A phenylalanine on a target helix, flanked by a glutamate and a pair of leucines, meets both interface helices of a 66-residue minibinder. The target is a bacterial carboxymuconolactone decarboxylase-like domain-containing protein. All structures and binding changes here come from computer prediction rather than laboratory measurement.

Target sequence: MEDRLTPGAAERVREALSEASDSSTLSNEIGECVPMDQDENTQQRRERGLTMYREVYGENAVLPPGDSAEFFDLLIIDQQFSEVWSRRALAIPSRRLLTMGVLAATRRFDILEIQFKRALETGELTPEQVREVVIHLVSYVGTPSSGELYRASEAAITAQEDAGQA

Starting binder: NNSISPKTVVLISLDVLPILGRRMSRKKKERLLRAFQRYAEDVADDPEAREIVAELIEQIRAMLSQ

This is the structural model for those sequences.
Amino acid sequence: MEDRLTPGAAERVREALSEASDSSTLSNEIGECVPMDQDENTQQRRERGLTMYREVYGENAVLPPGDSAEFFDLLIIDQQFSEVWSRRALAIPSRRLLTMGVLAATRRFDILEIQFKRALETGELTPEQVREVVIHLVSYVGTPSSGELYRASEAAITAQEDAGQA
Amino acid sequence: NNSISPKTVVLISLDVLPILGRRMSRKKKERLLRAFQRYAEDVADDPEAREIVAELIEQIRAMLSQ
Repeated sequence: MEDRLTPGAAERVREALSEASDSSTLSNEIGECVPMDQDENTQQRRERGLTMYREVYGENAVLPPGDSAEFFDLLIIDQQFSEVWSRRALAIPSRRLLTMGVLAATRRFDILEIQFKRALETGELTPEQVREVVIHLVSYVGTPSSGELYRASEAAITAQEDAGQA
Repeated sequence: NNSISPKTVVLISLDVLPILGRRMSRKKKERLLRAFQRYAEDVADDPEAREIVAELIEQIRAMLSQ
């Protein structure tokens, strides 16, 4: 039942495998291979991470600017999103709620607003539920941060209402 | 806009590097070190970002020394 690859398809597969294995074909006479990041897994990990990043933050999610963004790829995309966010034991909505708590506590309200907007866009949360998240978090982050928490949530709700009214 | 600022990205990196970095191969850690060194040049005019990136570099160097 096996179909043979066409010559062009076989060549493209071989080229992809060769590119993925370049880092695993380092000349090392003792047979050392750098596991997990030297072959087709590296490209697959990158693609999985980028897909997950856009699922979490939206199709138009912005990557860090500049030619030196490789650190974001190597650490955040390839590890955090490809190997952690993708895990099925907790679904994205549950991970998003957990992340919202950390963002509020560490005062990263710019990212928190983005997470509120995304949760509203995906239907993971209603506006009432976003406000409930704020109510829940205010006693954990303290009164001085409650203003920023409120502003982030209300900005996201307003943006969603404006999108719905168009 | 809805973009995550570069400073926020490097702050997140500082939080996760001690955990996620342990699972990276030595070769990948060396690439990451060079990537942060390049980024340090891009943020030379931002004292806060520069300090965070310097800390990231020091953490990676410590990992490579083990």

That phenylalanine is target Phe71. Binder helix 1 also reaches target Arg108, Ile111 and Gln79, while helix 2 lies along target Ser68, Glu70, Leu74 and Leu75. Each trial makes swaps in the current lead, the best binder so far.

Problem 1. Is the p.Ser3Asp variant predicted to bind worse than the starting design?

Solution. Yes, it is worse. Binder Ser3, in the opening loop, only grazes target Val62 and Ile114, yet with aspartate the binder cannot be placed confidently. Such faint contacts do not explain the loss.

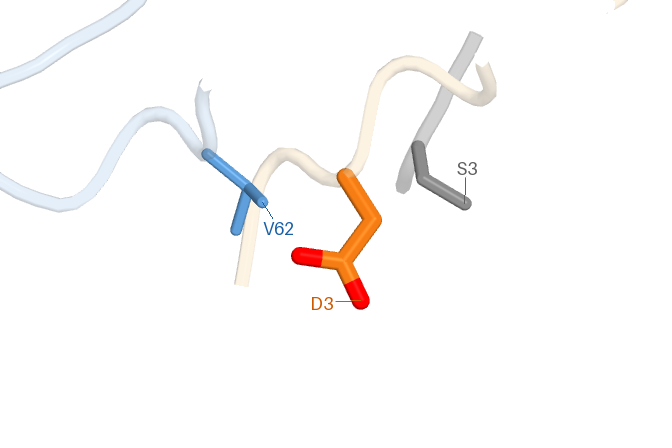
The p.Ser3Asp swap beside target Val62, with the old side chain gray, the new one orange and target residues blue. Throughout, dashed lines are the polar contacts of just the one model drawn; the text follows the consensus of the predictions, so the two can differ.

Problem 2. Is predicted binding diminished in the p.Ile4Leu/p.Tyr39His variant?

Solution. Yes, diminished. Binder Ile4 rests on target Ile111, and binder Tyr39 on target Ser68 and Phe71; the variant has no reliable pose. The smaller, more polar histidine may cover Phe71 poorly, but either swap could be responsible.

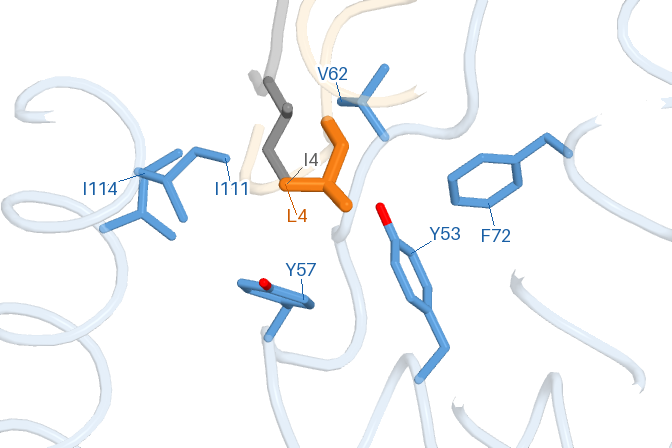
The p.Ile4Leu swap overlaid on the earlier pose, near target Tyr57, Val62, Ile111 and Ile114.

Problem 3. Is p.Leu11Met/p.Arg38Gln expected to strengthen binding?

Solution. No, it probably weakens it. Binder Met11 keeps leucine's contact with target Arg108, but binder Gln38 gives up a salt bridge to target Glu70 and merely brushes Ser68. That lost charge pair may outweigh a new hydrogen bond from binder Asn2 to target Glu121.

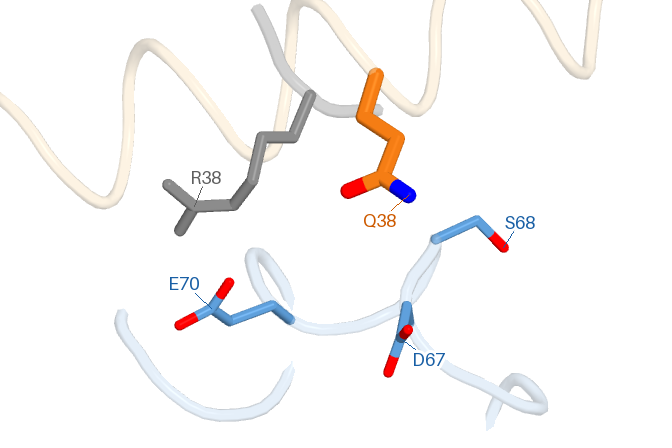
The p.Arg38Gln swap with target Asp67, Ser68 and Glu70.

Problem 4. Choose one label for the predicted effect of p.Arg38Lys/p.Tyr39His: beneficial, detrimental or neutral.

Solution. Detrimental. Lysine retains the charge that binder Arg38 offers target Glu70, yet the pose becomes uncertain. Histidine again replaces binder Tyr39, hinting that tyrosine suits target Phe71, though lysine's shorter reach could also matter.

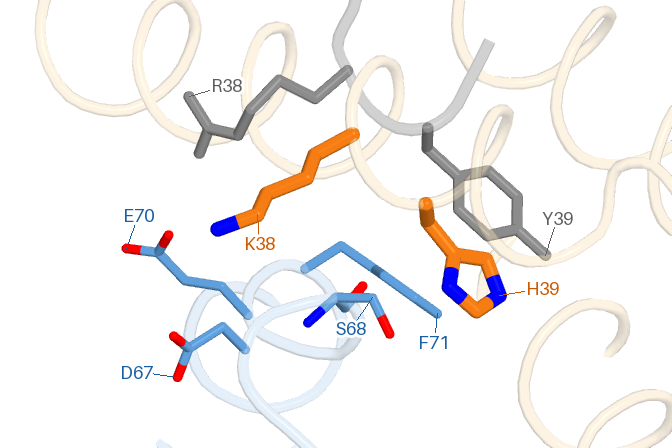
The p.Arg38Lys/p.Tyr39His swaps with target Ser68, Glu70 and Phe71.

Problem 5. How does p.Val10Tyr/p.Leu11Trp affect the modelled bound state?

Solution. It is greatly destabilised. Binder Val10 lies against target Phe71, and binder Leu11 against target Arg108. With two bulky rings in their place, no dependable pose emerges, perhaps through crowding.

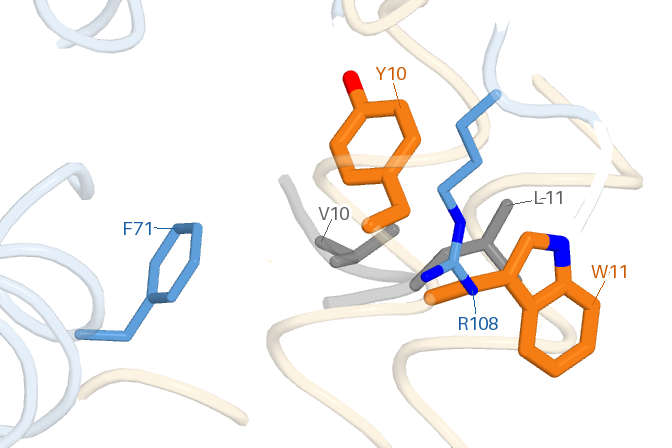
The p.Val10Tyr/p.Leu11Trp swaps overlaid on the earlier pose, with target Phe71 and Arg108.

Problem 6. Is p.Leu20Gln/p.Leu32Phe predicted to bind worse than the current lead?

Solution. Yes, far worse, with no settled pose. Binder Leu20 normally meets target Gln79 and Gln80, while binder Leu32 nestles among target Phe71, Leu74 and Leu75. A rigid ring may fit that hydrophobic cluster badly, although the swaps are not tested separately.

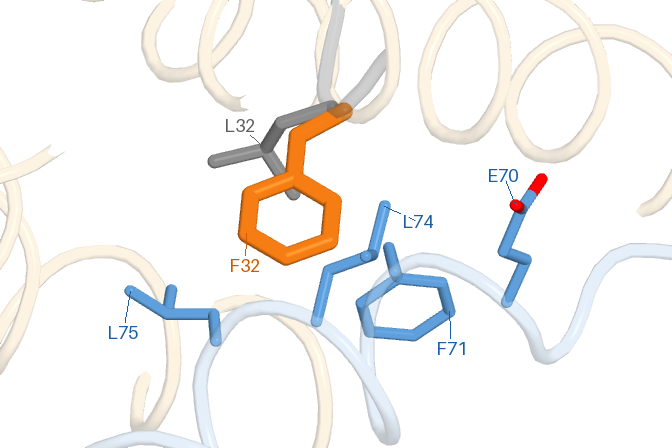
The p.Leu32Phe swap overlaid on the earlier pose, among target Phe71, Leu74 and Leu75.

Problem 7. Is predicted binding diminished in the p.Leu20Asn/p.Met24Leu variant?

Solution. No; it is greatly enhanced, and this becomes the current lead. Where leucine simply touched two target glutamines, binder Asn20 hydrogen-bonds to the backbone of target Leu75 and, through its own backbone, to target Gln79. A short amide plausibly suits this polar edge. Binder Leu24, like the methionine, only skims target Leu74 and Gln79, but the credit belongs to the pair.

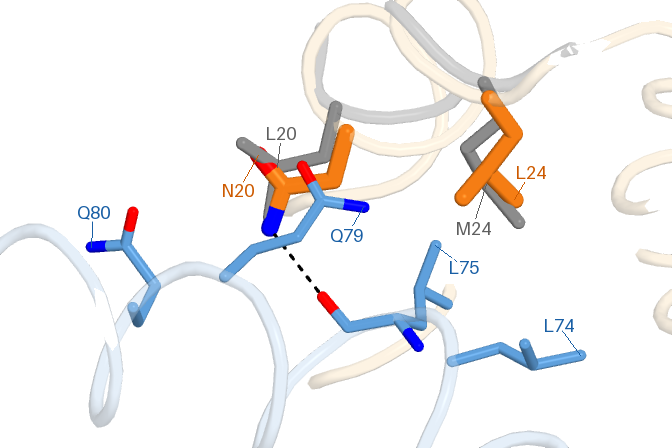
The p.Leu20Asn/p.Met24Leu swaps with target Leu74, Leu75, Gln79 and Gln80, the old binder overlaid on the new pose.

Problem 8. Is p.Arg23Phe/p.Phe36Trp expected to strengthen binding?

Solution. No, it probably weakens it greatly. Binder Arg23 leans on target Val34 and Met36, and binder Phe36 on target Phe71 and Leu75. The variant cannot be positioned reliably; tryptophan may be too large, or the flexible, charged arginine may be missed.

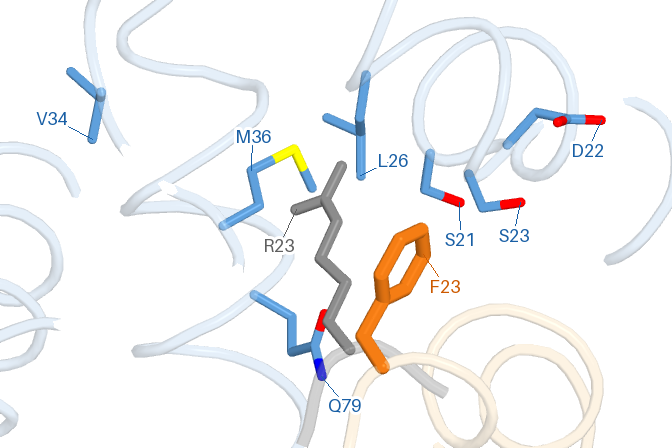
The p.Arg23Phe swap near target Val34, Met36 and Gln79.

Problem 9. Is p.Asp15Tyr/p.Tyr39Trp predicted to be beneficial, detrimental or neutral?

Solution. Strongly detrimental, leaving the pose in doubt. Tyrosine cannot reproduce the salt bridge from binder Asp15 to target Arg108, and binder Trp39 brings extra bulk to the position facing target Ser68 and Phe71. Either could explain the decline.

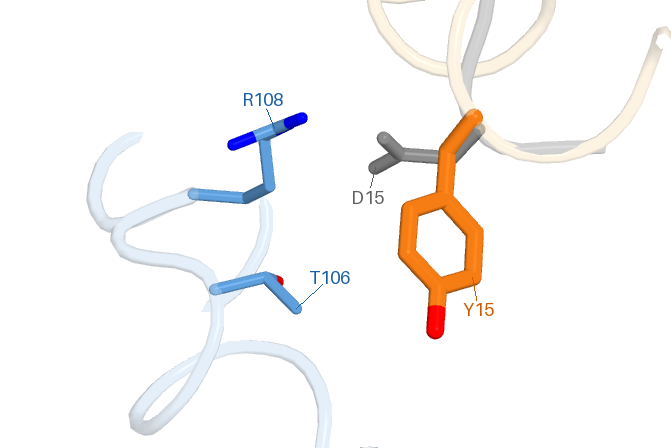
The p.Asp15Tyr swap overlaid on the earlier pose, with target Thr106 and Arg108.

Problem 10. How would you characterise the impact of p.Val9Phe/p.Ile12Met on the modelled bound state?

Solution. It is stabilised, and both swaps are kept. Binder Phe9 retains valine's contacts with target Pro64 and Phe71 and adds Val62, Leu63 and Phe72. Binder Met12 reaches target Phe72 as well as Ile111, although binder Ile4 leaves Ile111. Together, the longer side chains seem to fill this hydrophobic patch better.

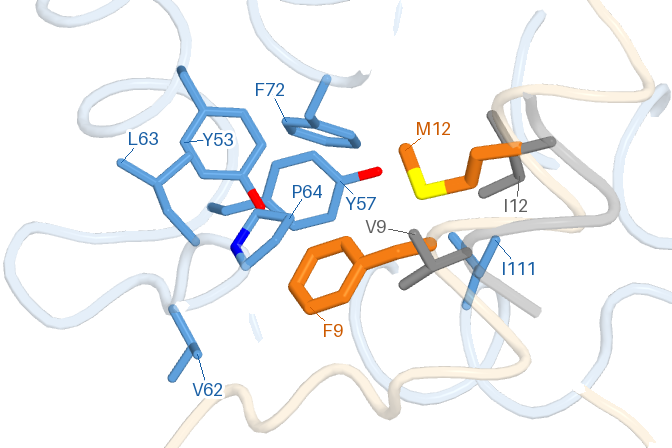
The p.Val9Phe/p.Ile12Met swaps with target Val62, Leu63, Pro64, Phe72 and Ile111.

Problem 11. Is p.Ile4Ala/p.Leu11Asn/p.Leu32Glu/p.Tyr39Trp predicted to bind worse than the current lead?

Solution. Yes, far worse, without a trustworthy pose. The swaps alter binder residues that touch target Ile114, Arg108 and the Phe71 region. Binder Glu32 is a natural suspect, since burying a charge against target Phe71, Leu74 and Leu75 is costly, but all four may contribute.

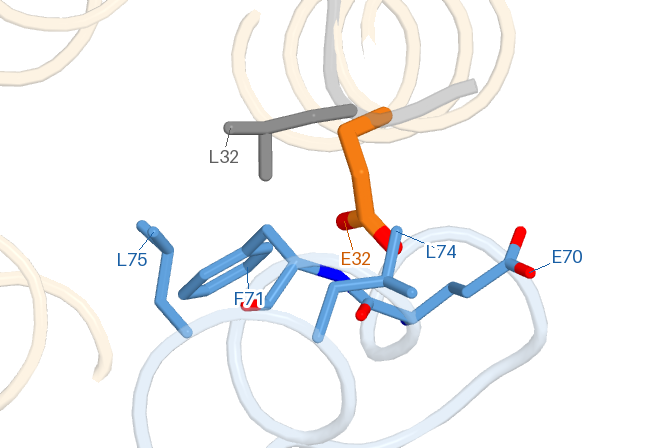
The p.Leu32Glu swap overlaid on the earlier pose, with target Glu70, Phe71, Leu74 and Leu75.

Problem 12. Is predicted binding diminished in the p.Ser13Glu variant?

Solution. Yes, greatly diminished. Binder Ser13 hardly reaches target Phe71 and Leu75, whereas glutamate hydrogen-bonds to target Tyr57 and presses against Phe72 and Ile76. The pose shifts, separating binder Thr8 from target Asp110 and binder Phe9 from target Phe71. New contacts apparently cannot pay for a long, charged side chain in hydrophobic surroundings.

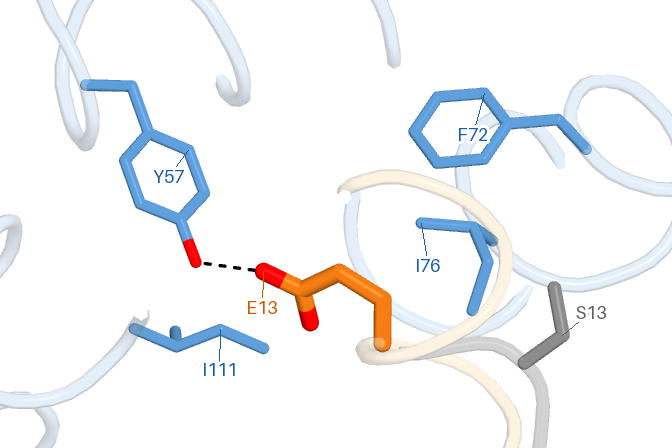
The p.Ser13Glu swap with target Tyr57, Phe72 and Ile76, the old binder overlaid on the new pose.

Problem 13. Is p.Ser5Ala/p.Arg23Leu/p.Leu24Arg/p.Phe36Trp expected to strengthen binding?

Solution. No, it probably weakens it greatly, and no clear pose remains. Of these binder residues, only Phe36 sits firmly on the target, at Phe71 and Leu75. A second large loss involving tryptophan there suggests a size limit without proving one.

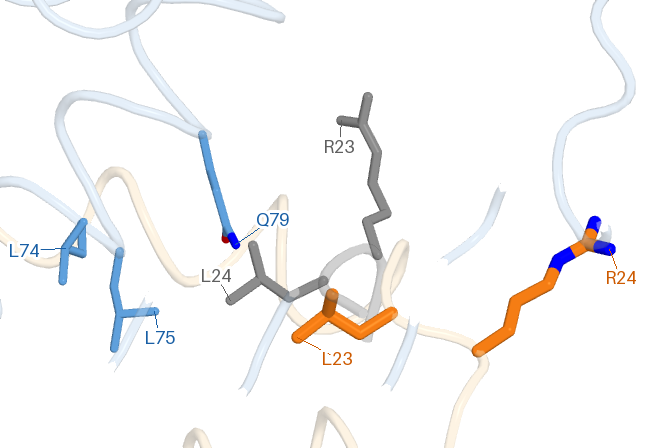
The p.Arg23Leu/p.Leu24Arg swaps with target Leu74, Leu75 and Gln79.

Problem 14. Choose one label for the predicted effect of p.Lys27His: beneficial, detrimental or neutral.

Solution. Neutral, so the current lead stands. Neither side chain at binder position 27 touches the target consistently, which probably explains the indifference.

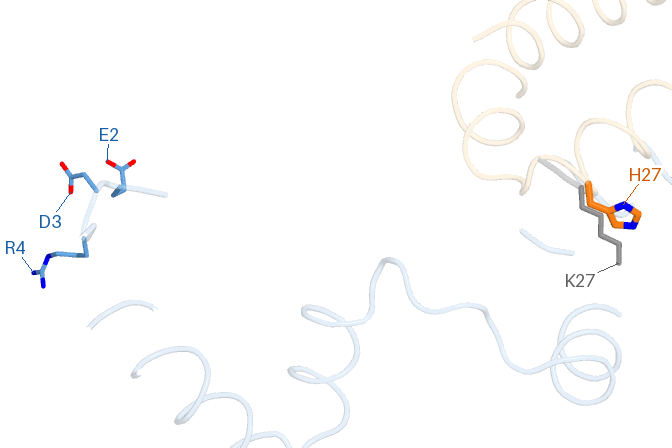
The p.Lys27His swap with target Glu2, Asp3 and Arg4.

Problem 15. How does p.Val10Phe affect the modelled bound state?

Solution. It is destabilised. Binder Phe10 engages target Phe71, which valine now only grazes, but binder Ala35 loses target Glu70 and Phe71, and binder Arg38 loses target Ser68. The larger ring may gain its contact at helix 2's expense.

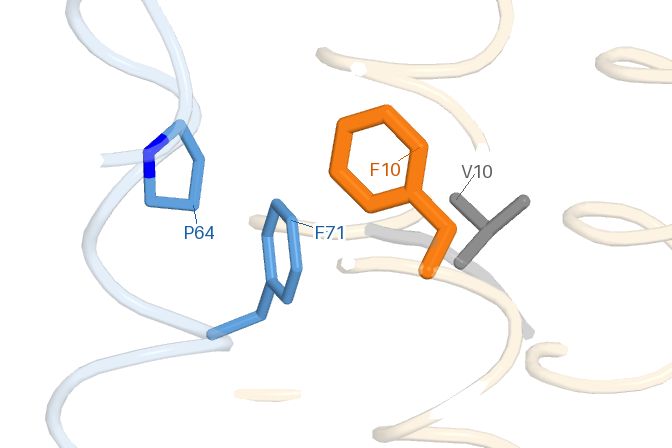
The p.Val10Phe swap with target Pro64 and Phe71, the old binder overlaid on the new pose.

Problem 16. Is p.Leu17Ala/p.Lys27Glu/p.Arg31Phe/p.Phe36Gly predicted to bind worse than the current lead?

Solution. Yes, far worse, and its placement is uncertain. Shrinking binder Leu17 and Phe36 removes hydrophobic cover for target Leu75, and glycine may loosen helix 2. Binder Arg31's salt bridge to target Glu70 also goes. The individual costs cannot be separated.

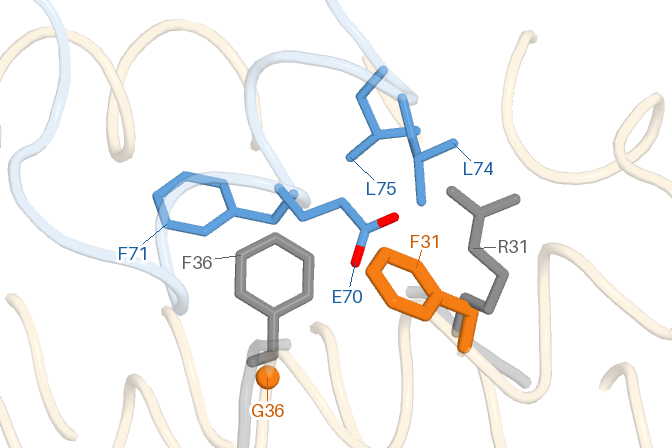
The p.Arg31Phe/p.Phe36Gly swaps overlaid on the earlier pose, with target Glu70, Phe71, Leu74 and Leu75.

Problem 17. Is predicted binding diminished when p.Ser3Asp is made in the current lead?

Solution. No; it is enhanced, and the swap is kept. Binder Asp3, like serine, only brushes target Ile114. Elsewhere, binder Met12 gains target Tyr57 while binder Thr8 loses target Asp110. These contacts do not clearly explain the gain, but the contrast with trial 1 suggests that a swap's value depends on the surrounding sequence.

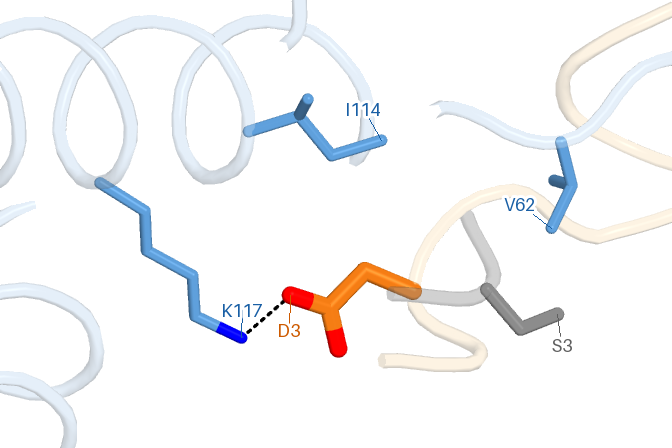
The p.Ser3Asp swap with target Val62, Ile114 and Lys117.

Problem 18. Is p.Ile4Phe/p.Thr8Val/p.Ser13Ala/p.Ala35Ser expected to strengthen binding?

Solution. Yes, likely, and all four swaps carry forward. Binder Phe4 and Val8 each add target Ile114 to their contacts, and binder Ala13 settles against target Phe71 as binder Phe9 leaves it. Binder Ser35 adds hydrogen bonds to the target backbone at Ser68, Glu70 and Phe71. Both hydrophobic fit and polar pairing may help; no single swap is isolated.

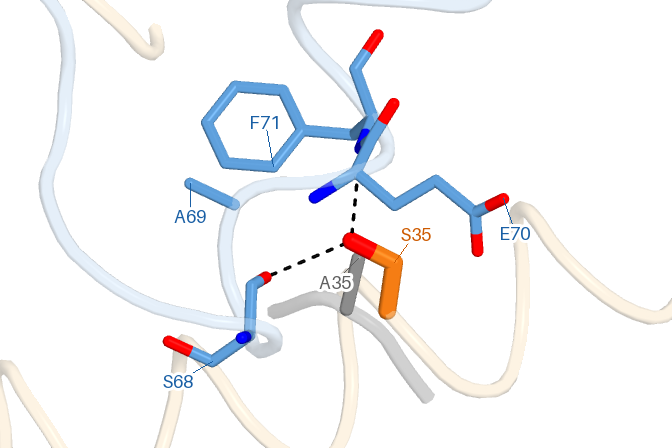
The p.Ala35Ser swap with target Ser68, Ala69, Glu70 and Phe71.

Problem 19. Is p.Arg31Asn predicted to be beneficial, detrimental or neutral?

Solution. Neutral, so arginine stays. Binder Asn31 trades the salt bridge to target Glu70 for glancing contact with Glu70 and Leu74. That bridge seems dispensable, perhaps because water competes for both charges.

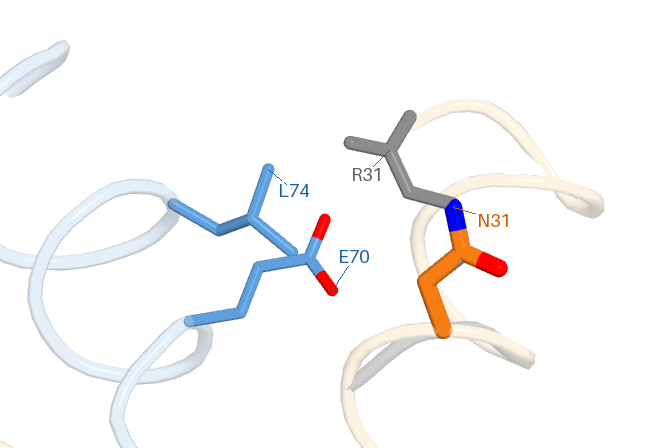
The p.Arg31Asn swap with target Glu70 and Leu74.

The best design comes from trial 18 and carries p.Ser3Asp/p.Ile4Phe/p.Thr8Val/p.Val9Phe/p.Ile12Met/p.Ser13Ala/p.Leu20Asn/p.Met24Leu/p.Ala35Ser. Its interface is modelled confidently, and it is predicted to bind far better than the start.

Final binder: NNDFSPKVFVLMALDVLPINGRRLSRKKKERLLRSFQRYAEDVADDPEAREIVAELIEQIRAMLSQ

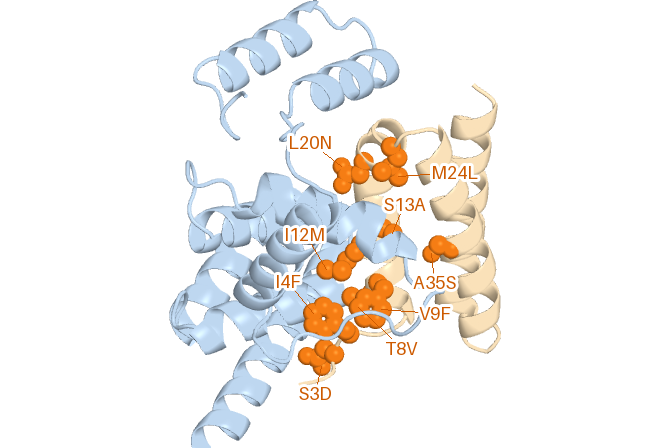
The final complex, with the target pale blue, the binder pale orange and side chains that differ from the start as orange spheres.

The predictions favor a binder that covers target Phe71 and Leu75 with closely fitting, largely hydrophobic side chains: binder Val10, Ala13, Val16, Leu17, Leu32, Phe36 and Tyr39. The neighbouring target patch of Tyr57, Val62, Phe72, Ile111 and Ile114 appears to welcome more hydrophobic surface, supplied in combination by binder Phe4, Val8, Phe9 and Met12.

At the edges, the favored designs put short polar residues, binder Asn20 and Ser35, within hydrogen-bonding reach of the target backbone, though each arrives with other swaps. In the final model, binder Asp3, Lys7 and Asp15 pair with target Lys117, Asp110 and Arg108, respectively. Binder positions 27 and 31 each tolerate a polar replacement.

The predictions most directly disfavor a long, charged side chain at binder position 13 and an aromatic ring at 10. With less certainty, because those swaps come in groups, they also argue against replacing binder Asp15, Leu32, Phe36, Arg38 or Tyr39.